Scientist: A phenylalanine on a target helix, ringed by nanobody side chains, marks this site on a nucleotidyltransferase domain-containing protein from Chloroflexota.

The target is: MSRTVTMSDASRVAYWQQRQVEVKKRNQGLAKQARQDARQIAAFLAKHYGVQKVVLFGSLATGPFTADSDIDLAVAGLPVADFFQAYGELMALSDFIIDLKPLEKVDPHFYQRVMTQGEVIYEAIHSG

The starting nanobody is: QVQLQESGGGLVQAGGSLRLSCAASAAVSSFNVVGWYRQAPGKERAAAAAAVSGGITLAADSVKGRFTISRDNAKNTVYLQMNSLKPEDTAVYYCAAIRKAGGYYFYWGQGTQVTVSS

The two are predicted to dock like this:
């Protein structure tokens, strides 16, 4: 019995292809919102904690970003005394999970990766 | 839903050491941030030490070099090793954690008293 592609089979292929387009479009929308949230978080940290630098890294920086992805941020100039409080406040600025790392305390290999693959989204002007 | 229980507090002479424990009712590896706060008499609660993802640990300047936070995932326990204790370290010490479980949840322990005599 020869097998032929029926109208129903072609409809199923088109359905799956459209699903892929919708998922990609949804993930692009999520990434756009997450980047807006990251900029808001960076501005908040700069204004309220006087941080020196905020670097966006991870899947939001290099892709792909999905519904299960974190907003990965590295921050310079946030003292330990403020870290837990600042982190708690950041949770109110986004529906995404925030993974905040102190840039001064990461190991050199991680630092290199963040600085080469990441995107600086805030940096204070140094005097002197 | 997650419970944190501190232990290991007590009275110690200046220069001494204590190790605080925080037993968790959920896997410690699931915490995004875990840490220790302290509240001295008449003061606001302040962070002393924290551990974040990737094995990174932090300590407040006032305790840097003296306090070390660590985790034991097999025992579901977070530790605070406190060395070279000073009377200024006298406080109630609280374990705290942030965990994702369908959302962000912030948990506090009940506190354990540490008293450092001069």
């Amino acid at each position: 019995m020869s097998r032929t592609v029926t109208m129903s089979d072609a409809s199923r292929v088109a359905y799956w292809q459209q699903r892929q387009v919708e998922v990609k479009k949804r993930n692009q929308g999520l990434a756009k919102q997450a980047r807006q949230d990251a900029r808001q978080i960076a501005a908040f940290l700069a204004k309220h904690y006087g941080v020196q630098k905020v670097v966006l890294f991870g899947s939001l920086a290099t892709g792909p970003f999905t519904a299960d992805s974190d907003i990965d941020l590295a921050v310079a100039g946030l003292p330990v005394a403020d870290f837990f409080q600042a982190y708690g406040e950041l949770m109110a600025l986004s529906d995404f999970i925030i993974d905040l790392k102190p840039l001064e305390k990461v190991d050199p290999h991680f630092y290199q990766r963040v600085m080469t693959q990441g995107e600086v989204i805030y940096e204070a002007i140094h005097s002197g | 839903q997650v419970q944190l229980q501190e232990s290991g507090g007590g009275l110690v002479q200046a220069g001494g050491s204590l190790r605080l424990s925080c037993a968790a009712s959920a896997a410690v590896s699931s915490f995004n941030v875990v840490g220790w706060y302290r509240q001295a008499p008449g003061k606001e609660r302040a962070a002393a030490a924290a551990a974040v993802s990737g094995g990174i640990t932090l300590a407040a300047d006032s305790v840097k070099g003296r306090f070390t936070i660590s985790r034991d995932n097999a025992k579901n326990t977070v530790y605070l090793q406190m060395n070279s204790l000073k009377p200024e370290d006298t406080a109630v010490y609280y374990c705290a954690a942030i965990r994702k479980a369908g959302g962000y949840y912030f948990y506090w322990g009940q506190g354990t008293q540490v008293t450092v005599s001069s």

Colleague: Every structure and outcome here comes from computation, with a predicted score standing in for measurement. Numbering runs sequentially along each chain, not by an antibody scheme.

Scientist: The first trial is G35F+L58V+K100W. The binder's Gly35 grazes that target phenylalanine, Phe84; Leu58 in CDR2 covers target Val80, Phe83, Pro102 and Lys105; Lys100 in CDR3 meets target Ile97. What happens?

Colleague: It scores below the start, with no reliable pose to show which change is responsible.

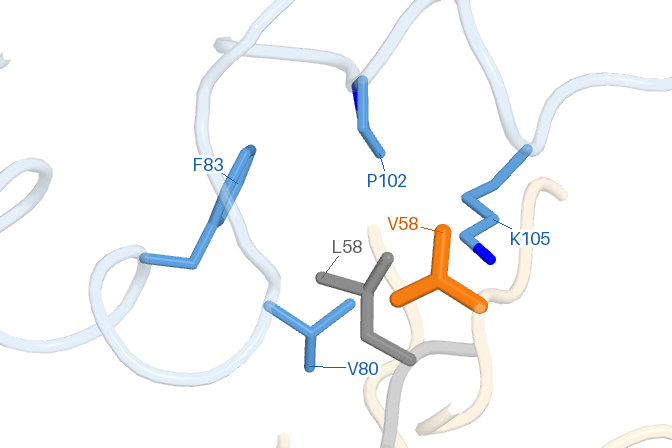
L58V beside target Val80, Phe83, Pro102 and Lys105, with the old side chain gray, the new orange and the target's residues blue. Each close-up shows one of several predicted models, with close polar atoms joined by dashes; only those that persist from model to model count as bonds in the text.

Scientist: And I56Y? In CDR2, Ile56 rests against target Lys101, Pro102, Lys105 and Val106.

Colleague: It is predicted to impair binding. The pose is uncertain, though a ring may fit less well than compact isoleucine.

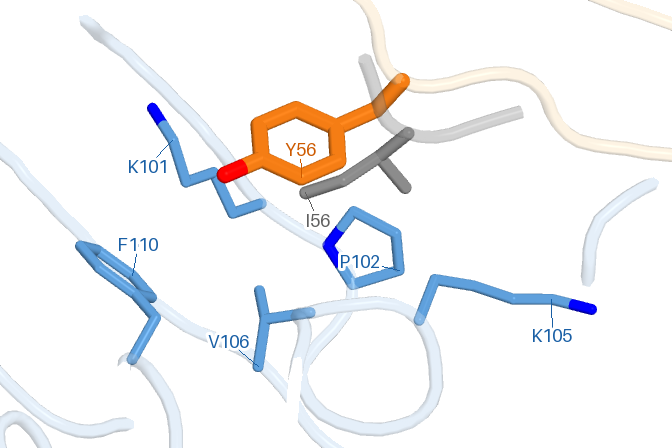
I56Y with target Lys101, Pro102, Lys105, Val106 and Phe110.

Scientist: Ser53, also in CDR2, hydrogen-bonds to target Asp99 and Lys101. What about S53D?

Colleague: It scores about level, so serine stays. Aspartate loses the Asp99 bond but makes a backbone hydrogen bond with Lys101, whose positive charge may compensate.

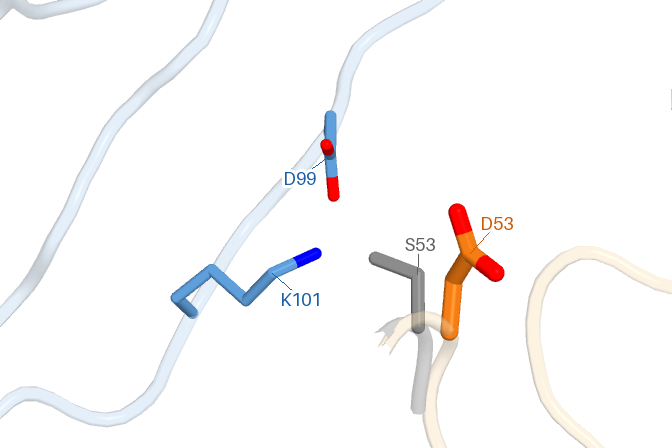
S53D with target Asp99 and Lys101.

Scientist: How about V33A+I98G+F106K? All three old residues touch target Phe84. Val33 in CDR1 also reaches Tyr87, and Ile98 in CDR3 reaches Met91.

Colleague: It scores far below the start and yields no dependable pose. Stripping so much hydrophobic cover from Phe84 may be the cause.

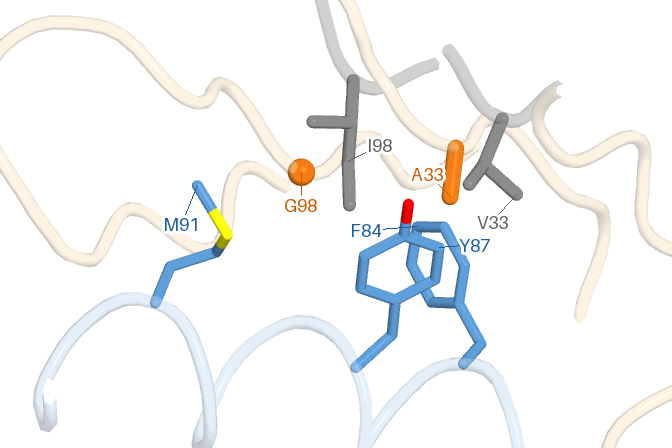
V33A+I98G with target Phe84, Tyr87 and Met91.

Scientist: Ala50 in CDR2 also touches Phe84. What does A50I do?

Colleague: It is expected to help, and becomes the working design. Ile50 reaches both Phe83 and Phe84, probably filling spare hydrophobic space, while binder Phe106 gains contact with target Gly88.

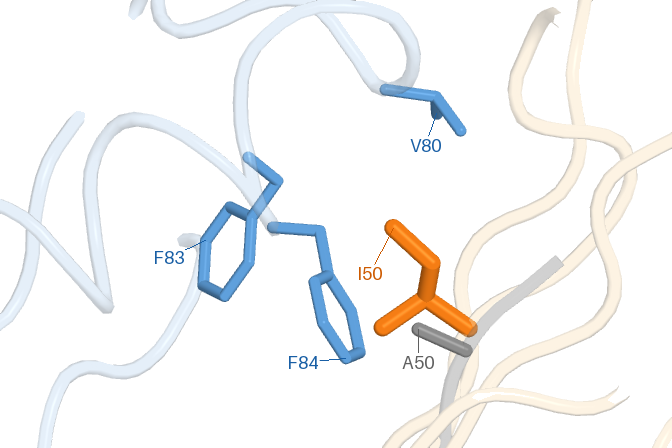
A50I with target Val80, Phe83 and Phe84.

Scientist: And S53Y, replacing the serine bonded to Asp99 and Lys101?

Colleague: That is far inferior to the working design by the score. No trustworthy pose emerges; tyrosine may be too bulky for this polar spot.

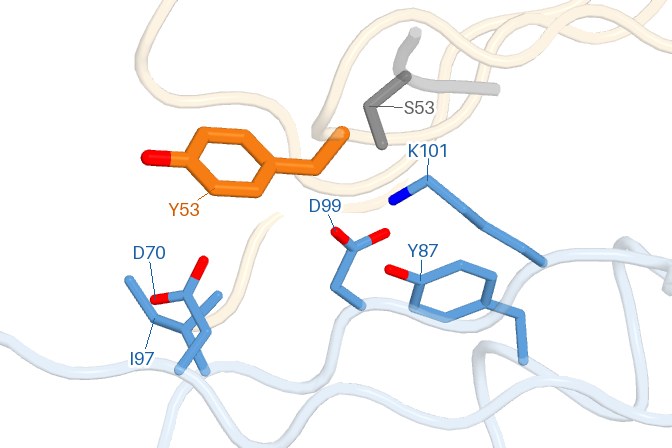
S53Y with target Asp70, Tyr87, Ile97, Asp99 and Lys101.

Scientist: What about I98T, where the binder's isoleucine lies against Phe84 and Met91?

Colleague: It is expected to hurt. Threonine keeps Phe84 but loses Met91, and binder Ile56 loses Lys105. A shorter, polar side chain probably covers this helix poorly.

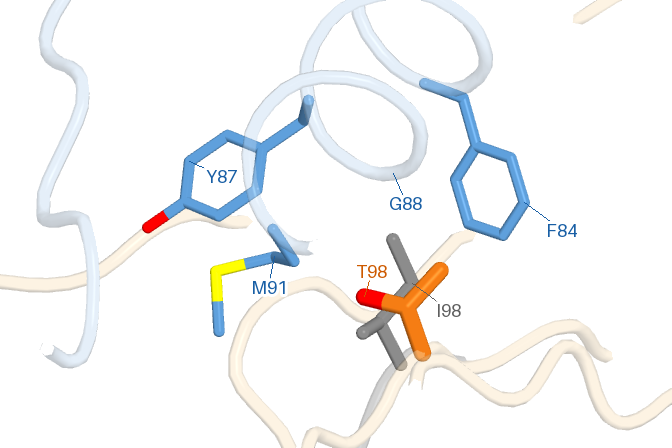
I98T with target Phe84, Tyr87, Gly88 and Met91.

Scientist: Thr57 in CDR2 only brushes target Lys105. How does T57E fare?

Colleague: It scores below the working design. Despite its opposite charge, glutamate still only brushes the lysine, so the contacts leave the drop unexplained.

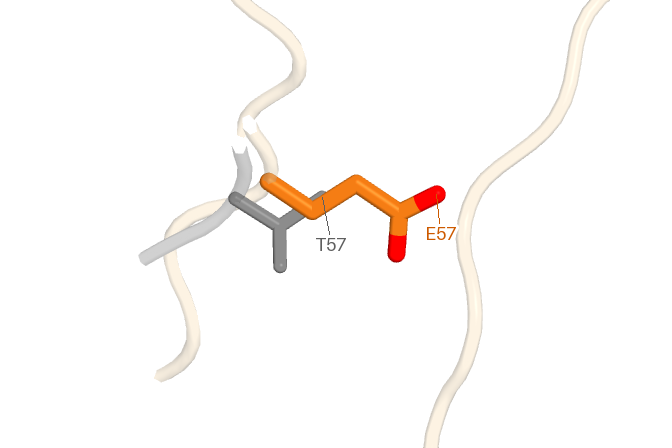
T57E, with no target residue near enough to draw.

Scientist: And I56M, at the isoleucine against Lys101, Pro102, Lys105 and Val106?

Colleague: The prediction is impaired binding. Methionine keeps all but Lys105, while binder Val52 gains Tyr87. A flexible chain may fit less snugly than a branched one.

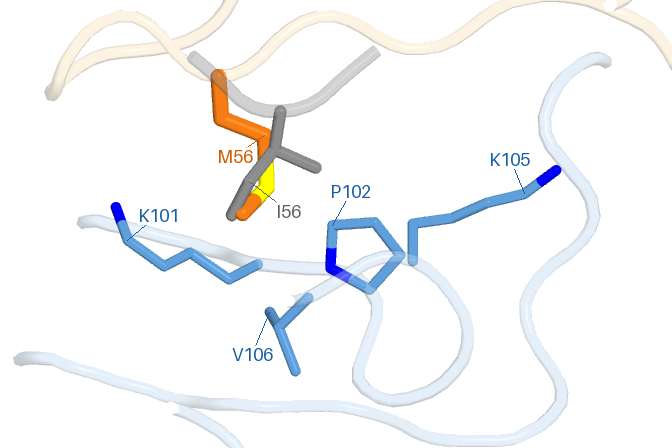
I56M with target Lys101, Pro102, Lys105 and Val106.

Scientist: What does S53E do to serine's pairing with Asp99 and Lys101?

Colleague: It is inferior by the score. Glutamate puts its negative charge near Asp99, its extra length perhaps causing repulsion that aspartate escapes.

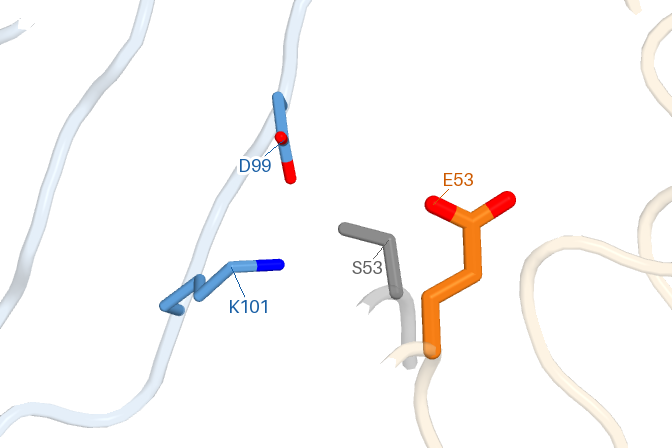
S53E with target Asp99 and Lys101.

Scientist: And T57Y, at the threonine skimming Lys105?

Colleague: It is expected to hurt. Tyrosine finds no lasting target contact, and Ile56 loses Lys105. Since glutamate also scores lower, threonine may support CDR2's shape.

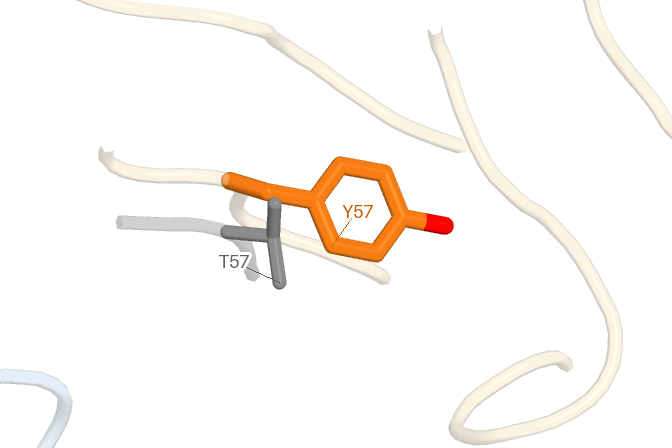
T57Y, with no target residue within drawing range.

Scientist: How about I98F, again replacing the isoleucine on Phe84 and Met91?

Colleague: It scores below the working design. The ring touches Tyr87 and Met91 but gives up Phe84, suggesting that shape matters alongside hydrophobicity.

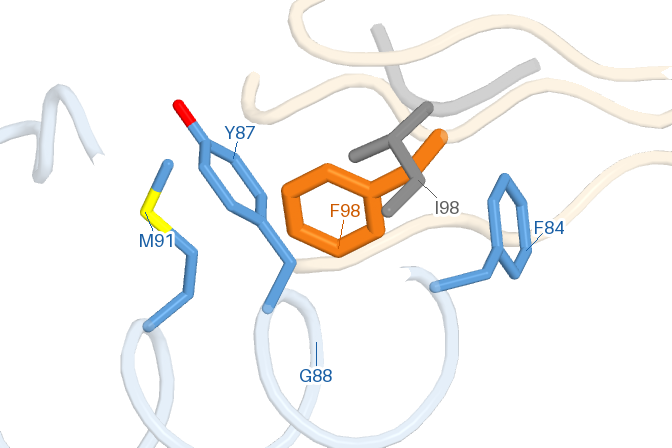
I98F with target Phe84, Tyr87, Gly88 and Met91.

Scientist: Next is N32Q+A59L+I98L. Asn32 in CDR1 grazes target Tyr87 and Ile97, Ala59 in CDR2 grazes Val80, and Ile98 meets Phe84 and Met91. The result?

Colleague: It is predicted to improve binding greatly, and all three changes join the working design. Gln32 settles against Tyr87, Met91 and Ile97; Leu98 spans Phe84, Tyr87, Gly88 and Met91; Leu59 still hardly reaches Val80. Binder Lys100 gains contact with Asp95 and hydrogen bonds to the backbone of Met91 and Ser94, although Ile56 loses Lys105 and binder Tyr104 loses Met91. Fuller coverage of the helix and following loop probably helps, but no single change can be credited.

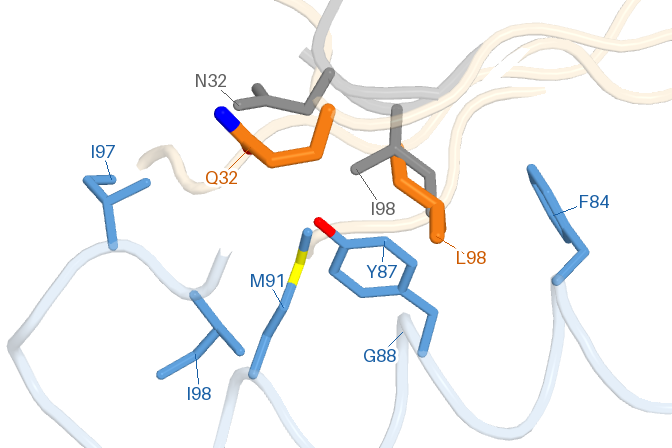
N32Q+I98L with target Phe84, Tyr87, Gly88, Met91 and Ile97.

Scientist: What about V33L+I56Y+F106L? Val33 touches Phe84 and Tyr87; Ile56 touches Lys101, Pro102 and Val106; Phe106 in CDR3 covers target Phe84, Gln85 and Gly88.

Colleague: It scores far below the working design. Leu33 adds Phe83, and Tyr56 trades Pro102 for target Phe110 and a hydrogen bond to Asp107, but Leu106 keeps only Phe84. Among other shifts, Gln32 loses Ile97, and binder Tyr105 leaves target Met91 and Ala92. Lost helix coverage may outweigh the gains.

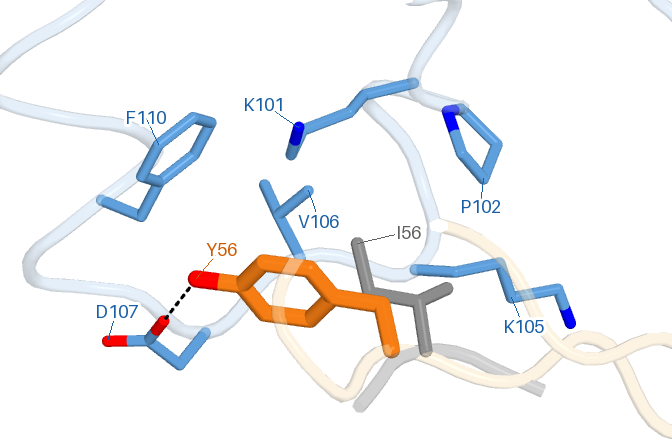
I56Y with target Lys101, Pro102, Val106, Asp107 and Phe110.

Scientist: And S53V, at the serine linking Asp99 and Lys101?

Colleague: It is expected to hurt badly. Valine merely skims Lys101, and Gln32 and Tyr105 suffer the same losses, despite gains at Ile50 and Tyr104. Its side chain cannot hydrogen-bond, which likely matters here.

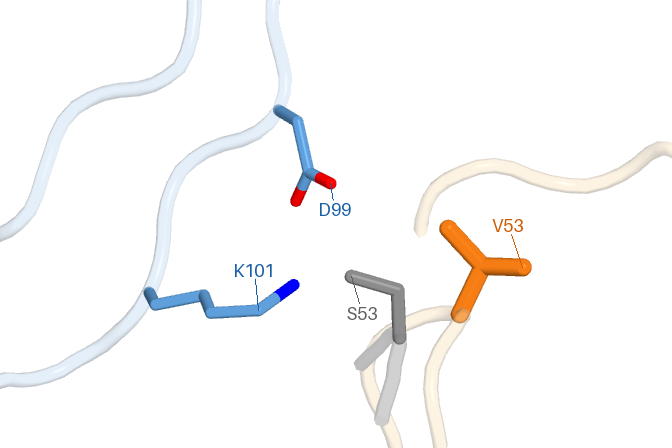
S53V with target Asp99 and Lys101.

Scientist: Tyr105 in CDR3 lies on Met91 and Ala92. What does Y105F do?

Colleague: It is predicted to impair binding. Phenylalanine holds no stable target contact and, amid other rearrangements, Phe106 loses Gln85. The hydroxyl may help position the ring.

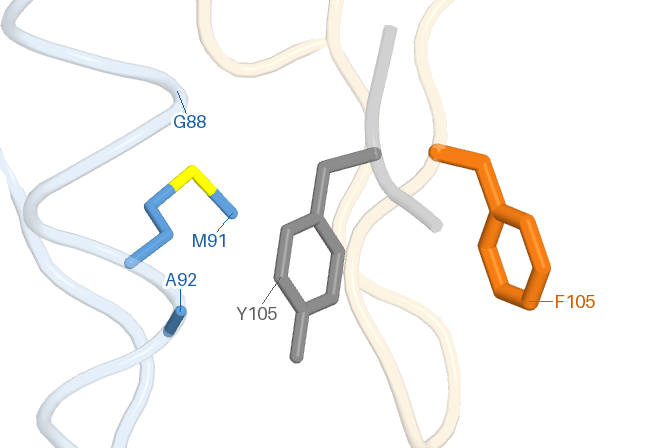
Y105F with target Gly88, Met91 and Ala92.

Scientist: And V33A alone, at the valine on Phe84 and Tyr87?

Colleague: It scores above the working design and is kept. Alanine retains both contacts, Ile50 picks up Phe83 and Phe84, and Ile56 regains Lys105. Meanwhile Leu58 loses Lys105, Leu98 loses Met91, and binder Trp108 loses Phe84. A smaller residue may let its neighbours settle closer. The drop with V33A+I98G+F106K may therefore reflect the other two changes, or the different background.

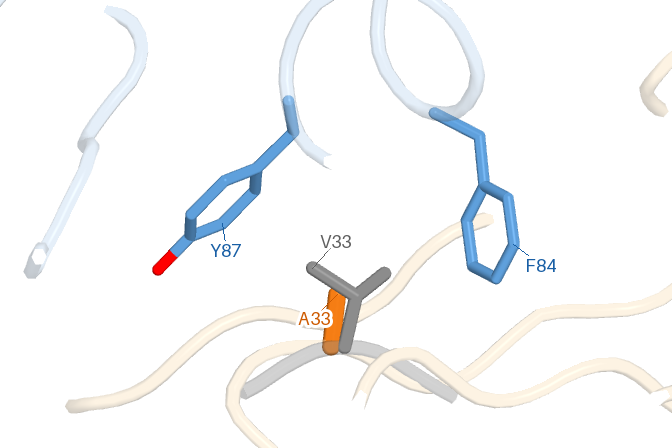
V33A with target Phe84 and Tyr87.

Scientist: Which design is best overall?

Colleague: The one carrying N32Q+V33A+A50I+A59L+I98L, which scores far above the start and has a confidently predicted interface.

Its sequence is: QVQLQESGGGLVQAGGSLRLSCAASAAVSSFQAVGWYRQAPGKERAAAAIAVSGGITLLADSVKGRFTISRDNAKNTVYLQMNSLKPEDTAVYYCAALRKAGGYYFYWGQGTQVTVSS

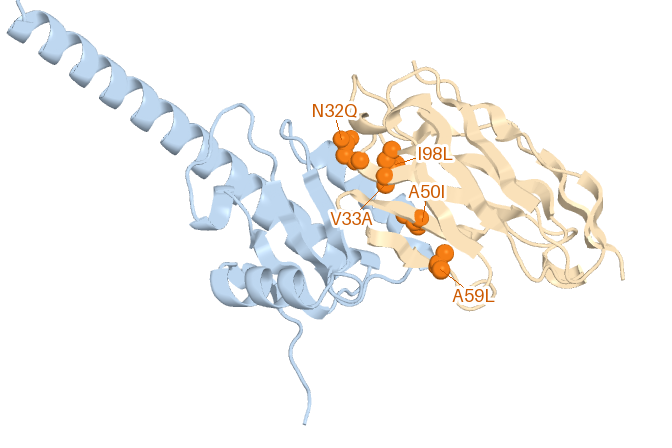
The final complex, target pale blue and binder pale orange, with side chains that differ from the start as orange spheres.

Scientist: So what does this target want?

Colleague: The predictions favor a fitted hydrophobic cup around target Phe84, built from binder Ala33, Tyr37, Ile50, Ala96, Leu98 and Phe106: small at 33, larger and aliphatic at 50 and 98. Binder Gln32, Lys100 and Tyr105 extend the interface toward target Met91 and the following loop, while branched Ile56 and Leu58 cover the area around target Pro102. Position 53 suits a small polar residue facing target Asp99 and Lys101.

They disfavor tyrosine, valine or glutamate at 53, tyrosine or methionine at 56, glutamate or tyrosine at 57, threonine or phenylalanine at 98, and removing the hydroxyl of Tyr105.